The target is a DUF6527 family protein from Actinomycetes, possibly a single domain of it.

Target sequence: MKEFEKIEIVERFPQGDNFKHGVLYYNKVIRMLKYFCPCGKCEQKEALAIADTFDRAQRLWSLEINEGKATVQASVGSGNQCKSHYFIQDNVIL

Starting nanobody, numbered sequentially along its chain: QVQLVESGGGLVQAGGSLRLSCVVSGSVSSIYAMGWYRQAPGKQRELVAAIDIFGRISYVDSVKGRFTISKDNAKKTVYLQMNSLKPEDTADYFCNLEEYGSGTDDVWGQGTQVTVSS

A model of the two together, with the target as the first chain:
């Protein structure tokens, strides 16, 4: 996967089959970004705690949305067996 | 395997109070947030209140000032104190646990019924 198709801002995460690949879900109530791992193989979700600023010691990421596209600081290192490590910048996976 | 067990629901008159409890049992690696959701017949399950590991608290507007979420980390328990109850608060109340990191899904309890009579 080269980029996420969109970001959806929700008050509750979609359940079951309503949780789609290629979509970033930001739960604005609990301040969490959740999505399927972009590796395309592991079928596992990533769940990131969001704050106003990145804080490595607290395991917090920051999220900016510009023109409907999400940028996350800093990198994401997956604990899944795929061991993916990437950045998300304007929905693009780097 | 982690389980959530709710208690404290029941029948109460309008204006009354109830305190719900949700106990986490089993092994949990990375708790990010715990919360209470409710579902009335024919309605979607909606968020009521949530508290995260950093102490950040959220409420739906309809319960602000009436409901208070809190936690006891030593007992692995989250509470919902419900005051000034109204008939529209009638619902099944579910505890939810969100883990953060990789490869996890949220966990739900089986629910506890709250019925508020006029």

All structures and outcomes here are computed by a structural model, so they are plausible but have not been measured.

What happens when the nanobody's CDR2 is mutated from arginine 56 to tryptophan? The design comes out behind in the prediction. Arg56 lies against the target's Arg31, despite their like charges, and hydrogen-bonds to the backbone of its Ile50. Tryptophan removes the charge clash, but the model can no longer place the nanobody reliably. In this setting, arginine's hydrogen bond or flexibility may be worth more than the repulsion costs.

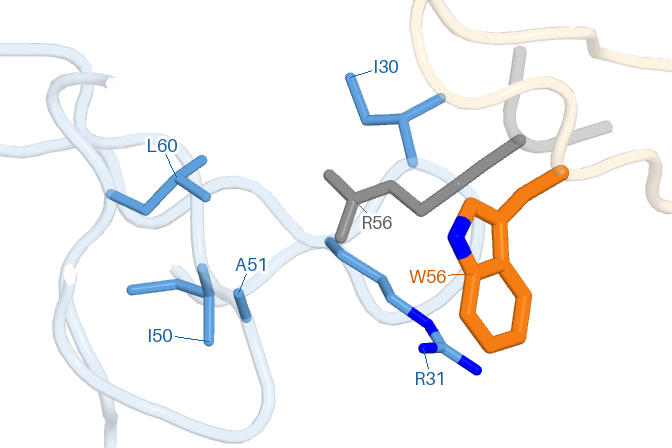
Arginine 56 to tryptophan near the target's Arg31 and Ile50, with the old side chain gray, the new one orange and target residues blue. Here and below, any dashes link polar atoms that lie close in one sampled model; a bond that most other predictions lack is treated as absent in the text.

How does aspartate 106 to asparagine, in CDR3, compare with the starting design? The prediction is about level, so the mutation is not kept. Both side chains only graze the target's Gln15 and Lys34, which suggests that the negative charge contributes little here.

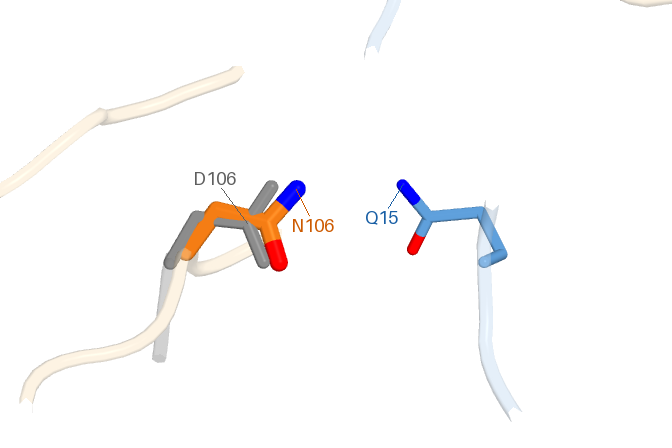
Aspartate 106 to asparagine, beside the target's Gln15.

What is the effect of phenylalanine 54 to aspartate, in CDR2? It is predicted to impair binding. The Phe54 ring rests on the target's Leu60, and with aspartate the modelled complex becomes uncertain. A short, charged side chain prefers water and is probably a poor cover for a leucine.

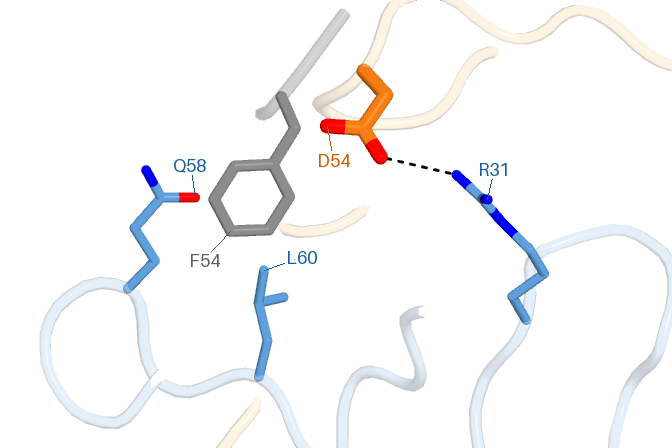
Phenylalanine 54 to aspartate, with the target's Arg31, Gln58 and Leu60.

Suppose a trial combines phenylalanine 54 to isoleucine with arginine 56 to proline: how does it fare? It underperforms in silico, and no dependable arrangement of the complex emerges. Isoleucine is hydrophobic but has less reach toward the target's Leu60. Proline constrains the loop and cannot reproduce arginine's hydrogen bond to the target's Ile50. Either mutation could be responsible.

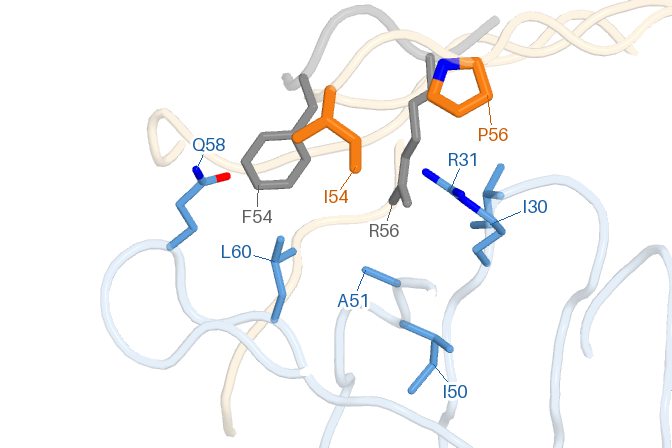
Phenylalanine 54 to isoleucine and arginine 56 to proline, near the target's Arg31, Ile50 and Leu60.

And if phenylalanine 54 to isoleucine is paired with arginine 56 to tyrosine? The predicted effect is negative. Tyrosine could in principle stack against the target's Arg31, but the docking is too uncertain to show it. The original contacts with the target's Leu60 and Ile50 are disturbed together, so their roles cannot be separated.

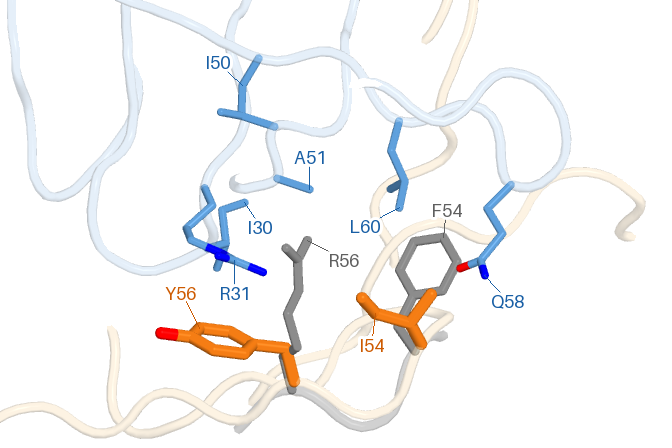
Phenylalanine 54 to isoleucine and arginine 56 to tyrosine, near the target's Arg31, Ile50 and Leu60.

What follows from phenylalanine 54 to serine, together with threonine 104 to leucine in CDR3? By the model, this nanobody is less likely to bind, and its position on the target is unresolved. Thr104 only brushes the target's Lys45, whereas Phe54 covers its Leu60. The small serine is therefore the more obvious suspect, though it is not tested alone.

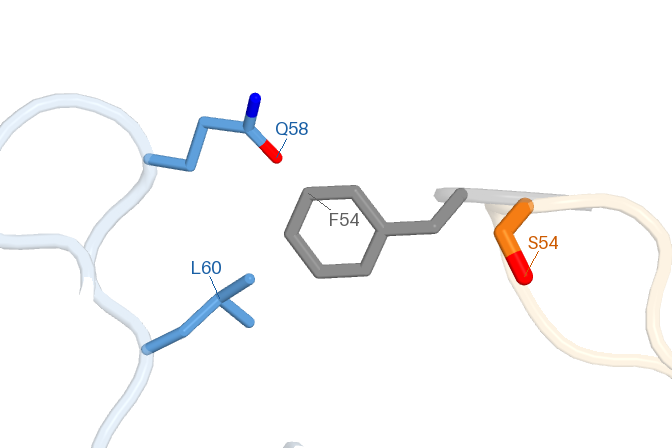
Phenylalanine 54 to serine, with the target's Gln58 and Leu60.

Where does a design with phenylalanine 54 to asparagine and serine 102 to lysine stand? It falls behind in the prediction, with no trustworthy placement. Ser102, in CDR3, hydrogen-bonds to the target's Glu46 and the backbone of its Gly79. Lysine might pair with that glutamate, but is probably too long to keep the same close fit. Asparagine also removes the ring from the target's Leu60, so the cause remains open.

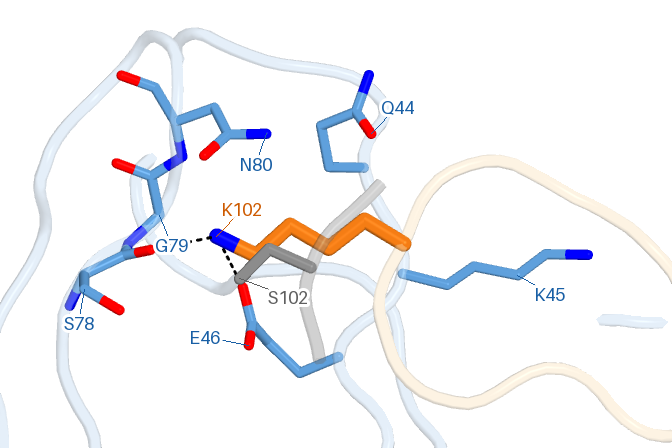
Serine 102 to lysine, with the target's Lys45, Glu46, Gly79 and Asn80.

How does the model respond to phenylalanine 54 to asparagine, tyrosine 100 to phenylalanine and threonine 104 to alanine? The combination is predicted to impair binding, and the docking stays ambiguous. Tyr100, in CDR3, lies against the target's Arg59, and phenylalanine keeps its ring but loses its hydroxyl. Alanine trims a marginal contact with the target's Lys45. Losing Phe54 could be explanation enough, but none of the mutations is isolated, and the starting nanobody remains the best design so far.

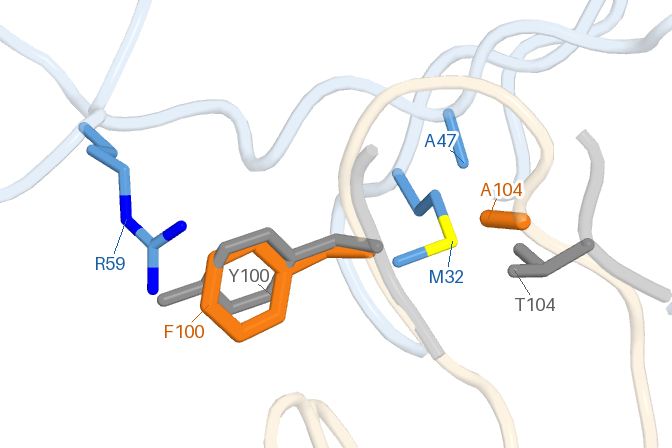
Tyrosine 100 to phenylalanine and threonine 104 to alanine, with the target's Met32, Ala47 and Arg59.

What does glycine 103 to asparagine do in CDR3? It comes out far ahead in the prediction and is carried forward. Gly103 uses its backbone to hydrogen-bond to the target's Lys45 and Asn80. Asn103 bonds to the Lys45 backbone too, while both lying against and hydrogen-bonding to the target's Gln44.

The surrounding contacts shift. The nanobody's Gly101 and Ser102 give up hydrogen bonds to the target's Ala47, Glu46 and Gly79. In exchange, its Tyr37 bonds to the backbone of the target's Glu11, Glu98 meets the target's Met32, and Trp108 meets the target's Arg12. The gain probably reflects this broader reseating as well as the new amide.

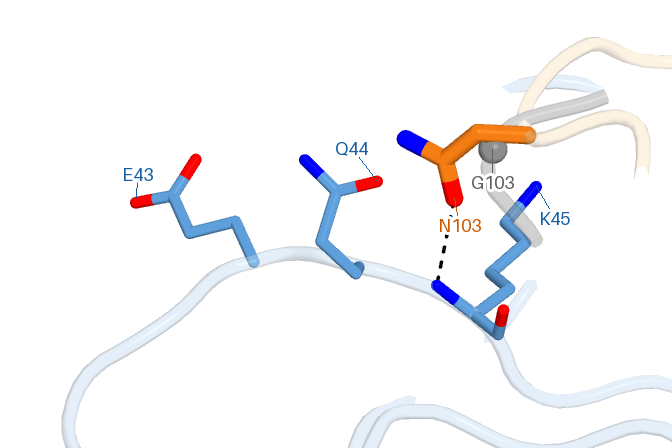
Glycine 103 to asparagine, with the old binder laid onto the new pose beside the target's Glu43, Gln44 and Lys45.

Starting from that design, what comes of asparagine 103 to aspartate with aspartate 106 to glycine? The pair underperforms in silico. Asp103 loses the hydrogen bonds to the target's Gln44 and Lys45, retaining only faint contact with Glu43 and Lys45. Its side chain cannot donate a hydrogen bond and may be repelled by the glutamate. Gly106 also gives up the bond that Asp106 now makes to the target's Gln15, so both mutations may contribute.

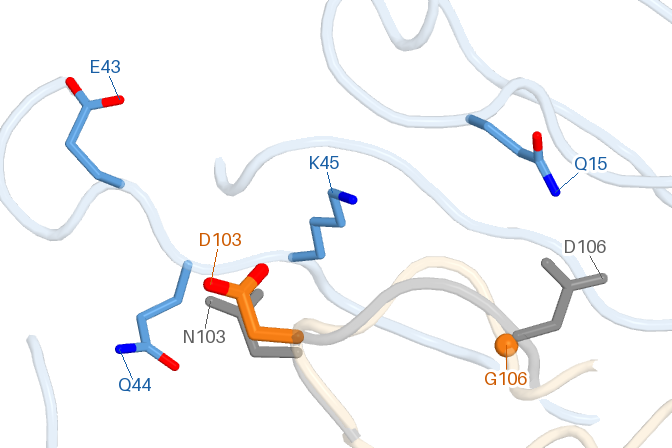
Asparagine 103 to aspartate and aspartate 106 to glycine, with the target's Gln15, Glu43, Gln44 and Lys45.

What about tyrosine 32 to valine, in CDR1? The predicted effect is strongly negative, and the model loses any clear placement of the nanobody. Tyr32 hydrogen-bonds to the backbone of the target's Ile30 and Arg31 while nestling against Ile30, Met32 and Ala49. Valine has neither the reach nor the hydroxyl. This single mutation suggests that the tyrosine is a central anchor.

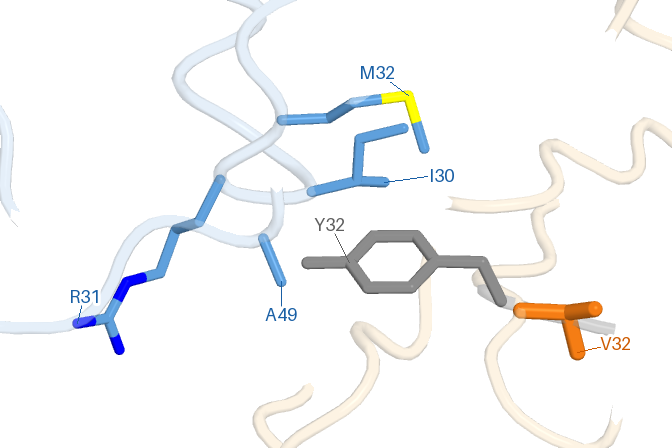
Tyrosine 32 to valine, with the target's Ile30, Arg31, Met32 and Ala49.

How do phenylalanine 54 to lysine and tyrosine 100 to arginine work together? They leave the design far behind in the prediction. Lys54 gains a hydrogen bond to the target's Gln58 but no longer covers its Leu60. Tyr100 in the best design so far rests on the target's Met32 and bonds to the backbone of its Arg59. Arg100 bonds to the backbone of both Gln58 and Arg59, but leaves Met32 and brings a positive charge close to Arg59. The extra hydrogen bonds apparently cannot offset the lost hydrophobic contacts and the repulsion.

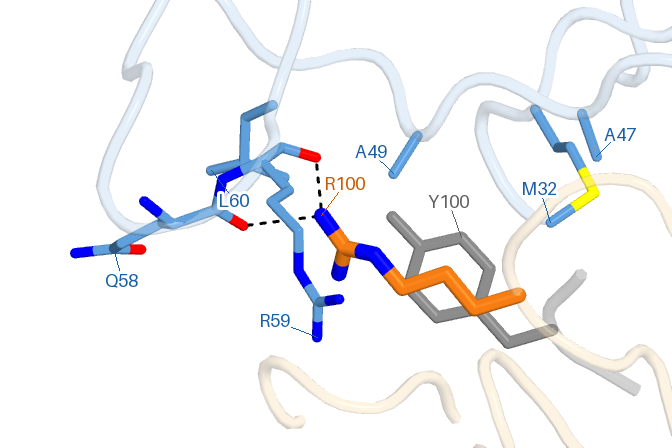
Tyrosine 100 to arginine, with the target's Met32, Gln58 and Arg59.

What is the result of aspartate 106 to serine? Predicted binding is essentially unchanged, and the mutation is not adopted. Serine preserves the hydrogen bond to the target's Gln15, so a small polar group seems sufficient. The nanobody's Glu98 slips off the target's Met32 at no evident cost.

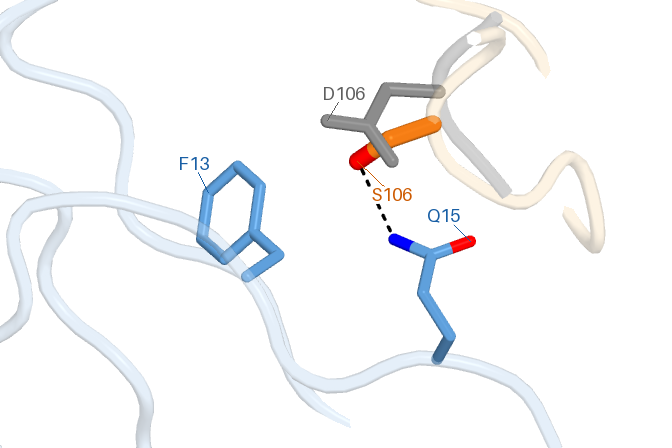
Aspartate 106 to serine, with the target's Phe13 and Gln15.

How does a trial of alanine 50 to valine, tyrosine 100 to isoleucine and aspartate 105 to asparagine turn out? The model finds it much less likely to bind. Val50, in CDR2, makes firmer contact with the target's Ile30. Ile100 touches the target's Met32 and Ala49 but drops the bond to its Arg59. Asn105, in CDR3, loses all that aspartate held on the target: a salt bridge with Lys45, contact with Gln15 and a hydrogen bond to the Gly16 backbone.

The loop also drifts back toward its starting contacts, with the nanobody's Gly101 and Ser102 regaining their old bonds and Asn103 releasing the target's Lys45. Losing the charge at 105 is a plausible cause, though not an isolated one.

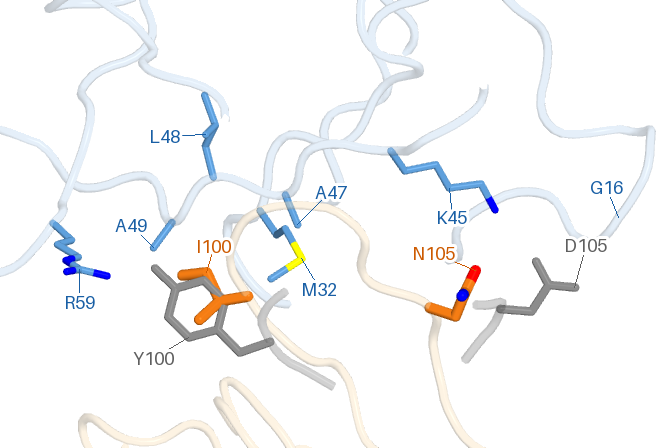
Tyrosine 100 to isoleucine and aspartate 105 to asparagine, with the target's Gly16, Met32, Lys45, Ala49 and Arg59.

What happens with aspartate 52 to asparagine and arginine 56 to tryptophan, both in CDR2? The pair is predicted to improve binding, and both mutations are kept. The nanobody's Asp52 hardly reaches the target's Ile30, whereas Asn52 hydrogen-bonds to its backbone, probably helped by the amide's ability to donate. Trp56 gives up the bond to the target's Ile50 but lies against its Arg31 without repulsion.

Tryptophan alone underperformed in the starting nanobody, so its predicted effect seems to depend on context. Asn52, the earlier Asn103 or both may make the difference.

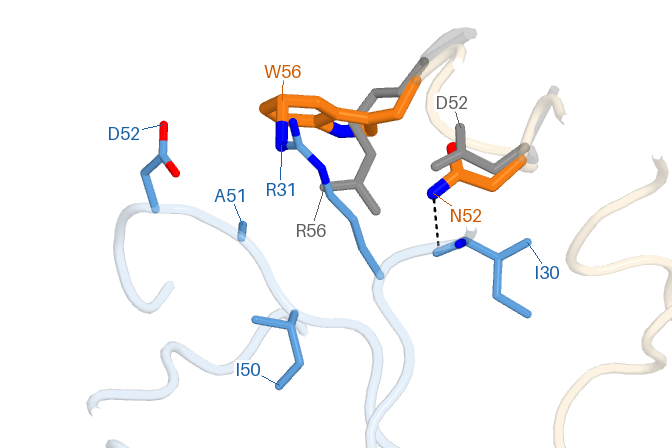
Aspartate 52 to asparagine and arginine 56 to tryptophan, with the target's Ile30, Arg31, Ile50 and Ala51.

What does CDR2 make of isoleucine 53 to phenylalanine, phenylalanine 54 to arginine and serine 58 to threonine? This design outperforms the best design so far in silico and replaces it. Phe53 reaches the target's Ala49, where Ile53 had no lasting contact, taking over a role that Phe54 had acquired. Arg54 still rests on the target's Leu60 and hydrogen-bonds to its Gln58, combining what phenylalanine and lysine each did separately. Thr58 preserves serine's contact and backbone hydrogen bond with the target's Val29.

The credit cannot be divided among these mutations, but position 54 apparently need not be aromatic when a long side chain covers the leucine and Phe53 sits alongside.

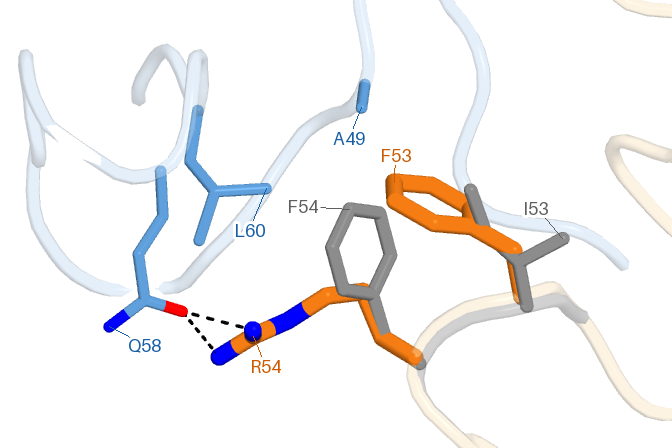
Isoleucine 53 to phenylalanine and phenylalanine 54 to arginine, with the target's Ala49, Gln58 and Leu60.

What is the outcome of threonine 58 to serine, glutamate 99 to leucine and aspartate 106 to serine? The predicted effect is large and negative, so none is kept. The mutated positions' own contacts do not explain it: Ser58 still holds the target's Val29, Leu99 skims its Met32 as glutamate did, and Ser106 bonds to its Gln15. Elsewhere, the nanobody's Asp105 lets go of the target's Gln15 and Gly16. Since both serines were tolerated in earlier designs, Leu99 may be reshaping CDR3, but that is an inference.

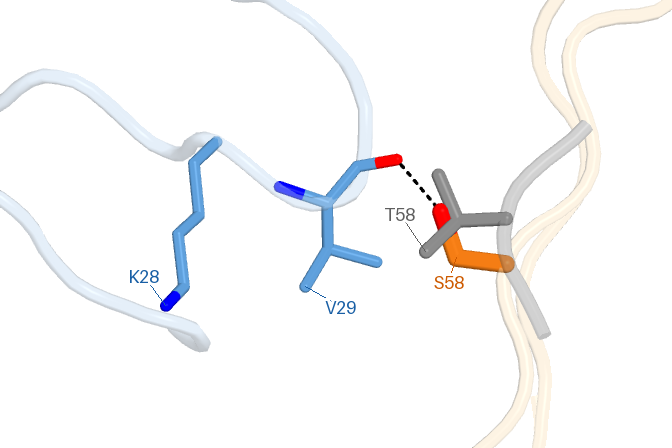
Threonine 58 to serine, with the target's Lys28 and Val29.

The best design overall carries Asn52, Phe53, Arg54, Trp56, Thr58 and Asn103. It comes out far ahead of the starting nanobody in the prediction, with a confidently modelled interface.

Final nanobody: QVQLVESGGGLVQAGGSLRLSCVVSGSVSSIYAMGWYRQAPGKQRELVAAINFRGWITYVDSVKGRFTISKDNAKKTVYLQMNSLKPEDTADYFCNLEEYGSNTDDVWGQGTQVTVSS

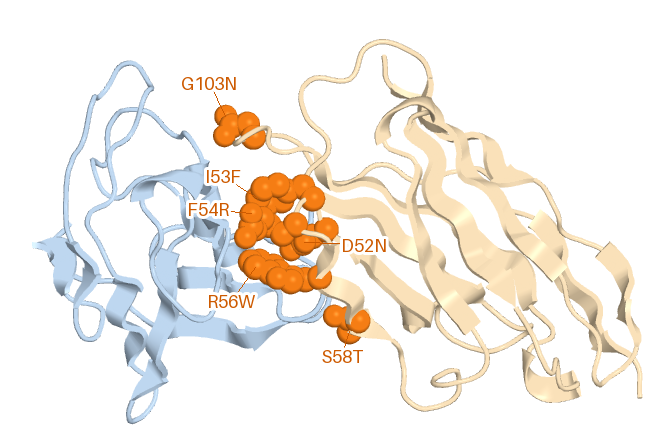
The final complex, with the target pale blue, the binder pale orange and the side chains that differ from the start as orange spheres.

The predictions favor a binder that covers the target's hydrophobic Ile30, Met32 and Ala49 while hydrogen-bonding to the backbone from Val29 to Arg31. The nanobody's Tyr32 does both, supported by an amide at 52, a ring at 53 and a small hydroxyl side chain at 58. Position 54 suits a side chain long enough to cover the target's Leu60, and Trp56 suits its Arg31 when Asn52 and Asn103 are present.

In CDR3, the clearest predicted gain comes from a neutral amide at 103, against the target's Gln44 and Lys45. The favored designs also keep Glu98 paired with the target's Lys34, Tyr100 on its Met32, and Asp105 by its Gln15 and Gly16. Position 106 accepts several small polar residues. Framework residues Tyr37 and Trp108 rest on the target's Arg12, and Leu47 on its Val29.

The predictions argue most directly against shrinking Tyr32 or putting aspartate at 54. On weaker evidence from combined mutations, they also disfavor other short side chains at 54, leucine at 99, arginine at 100, aspartate at 103 and loss of the charge at 105.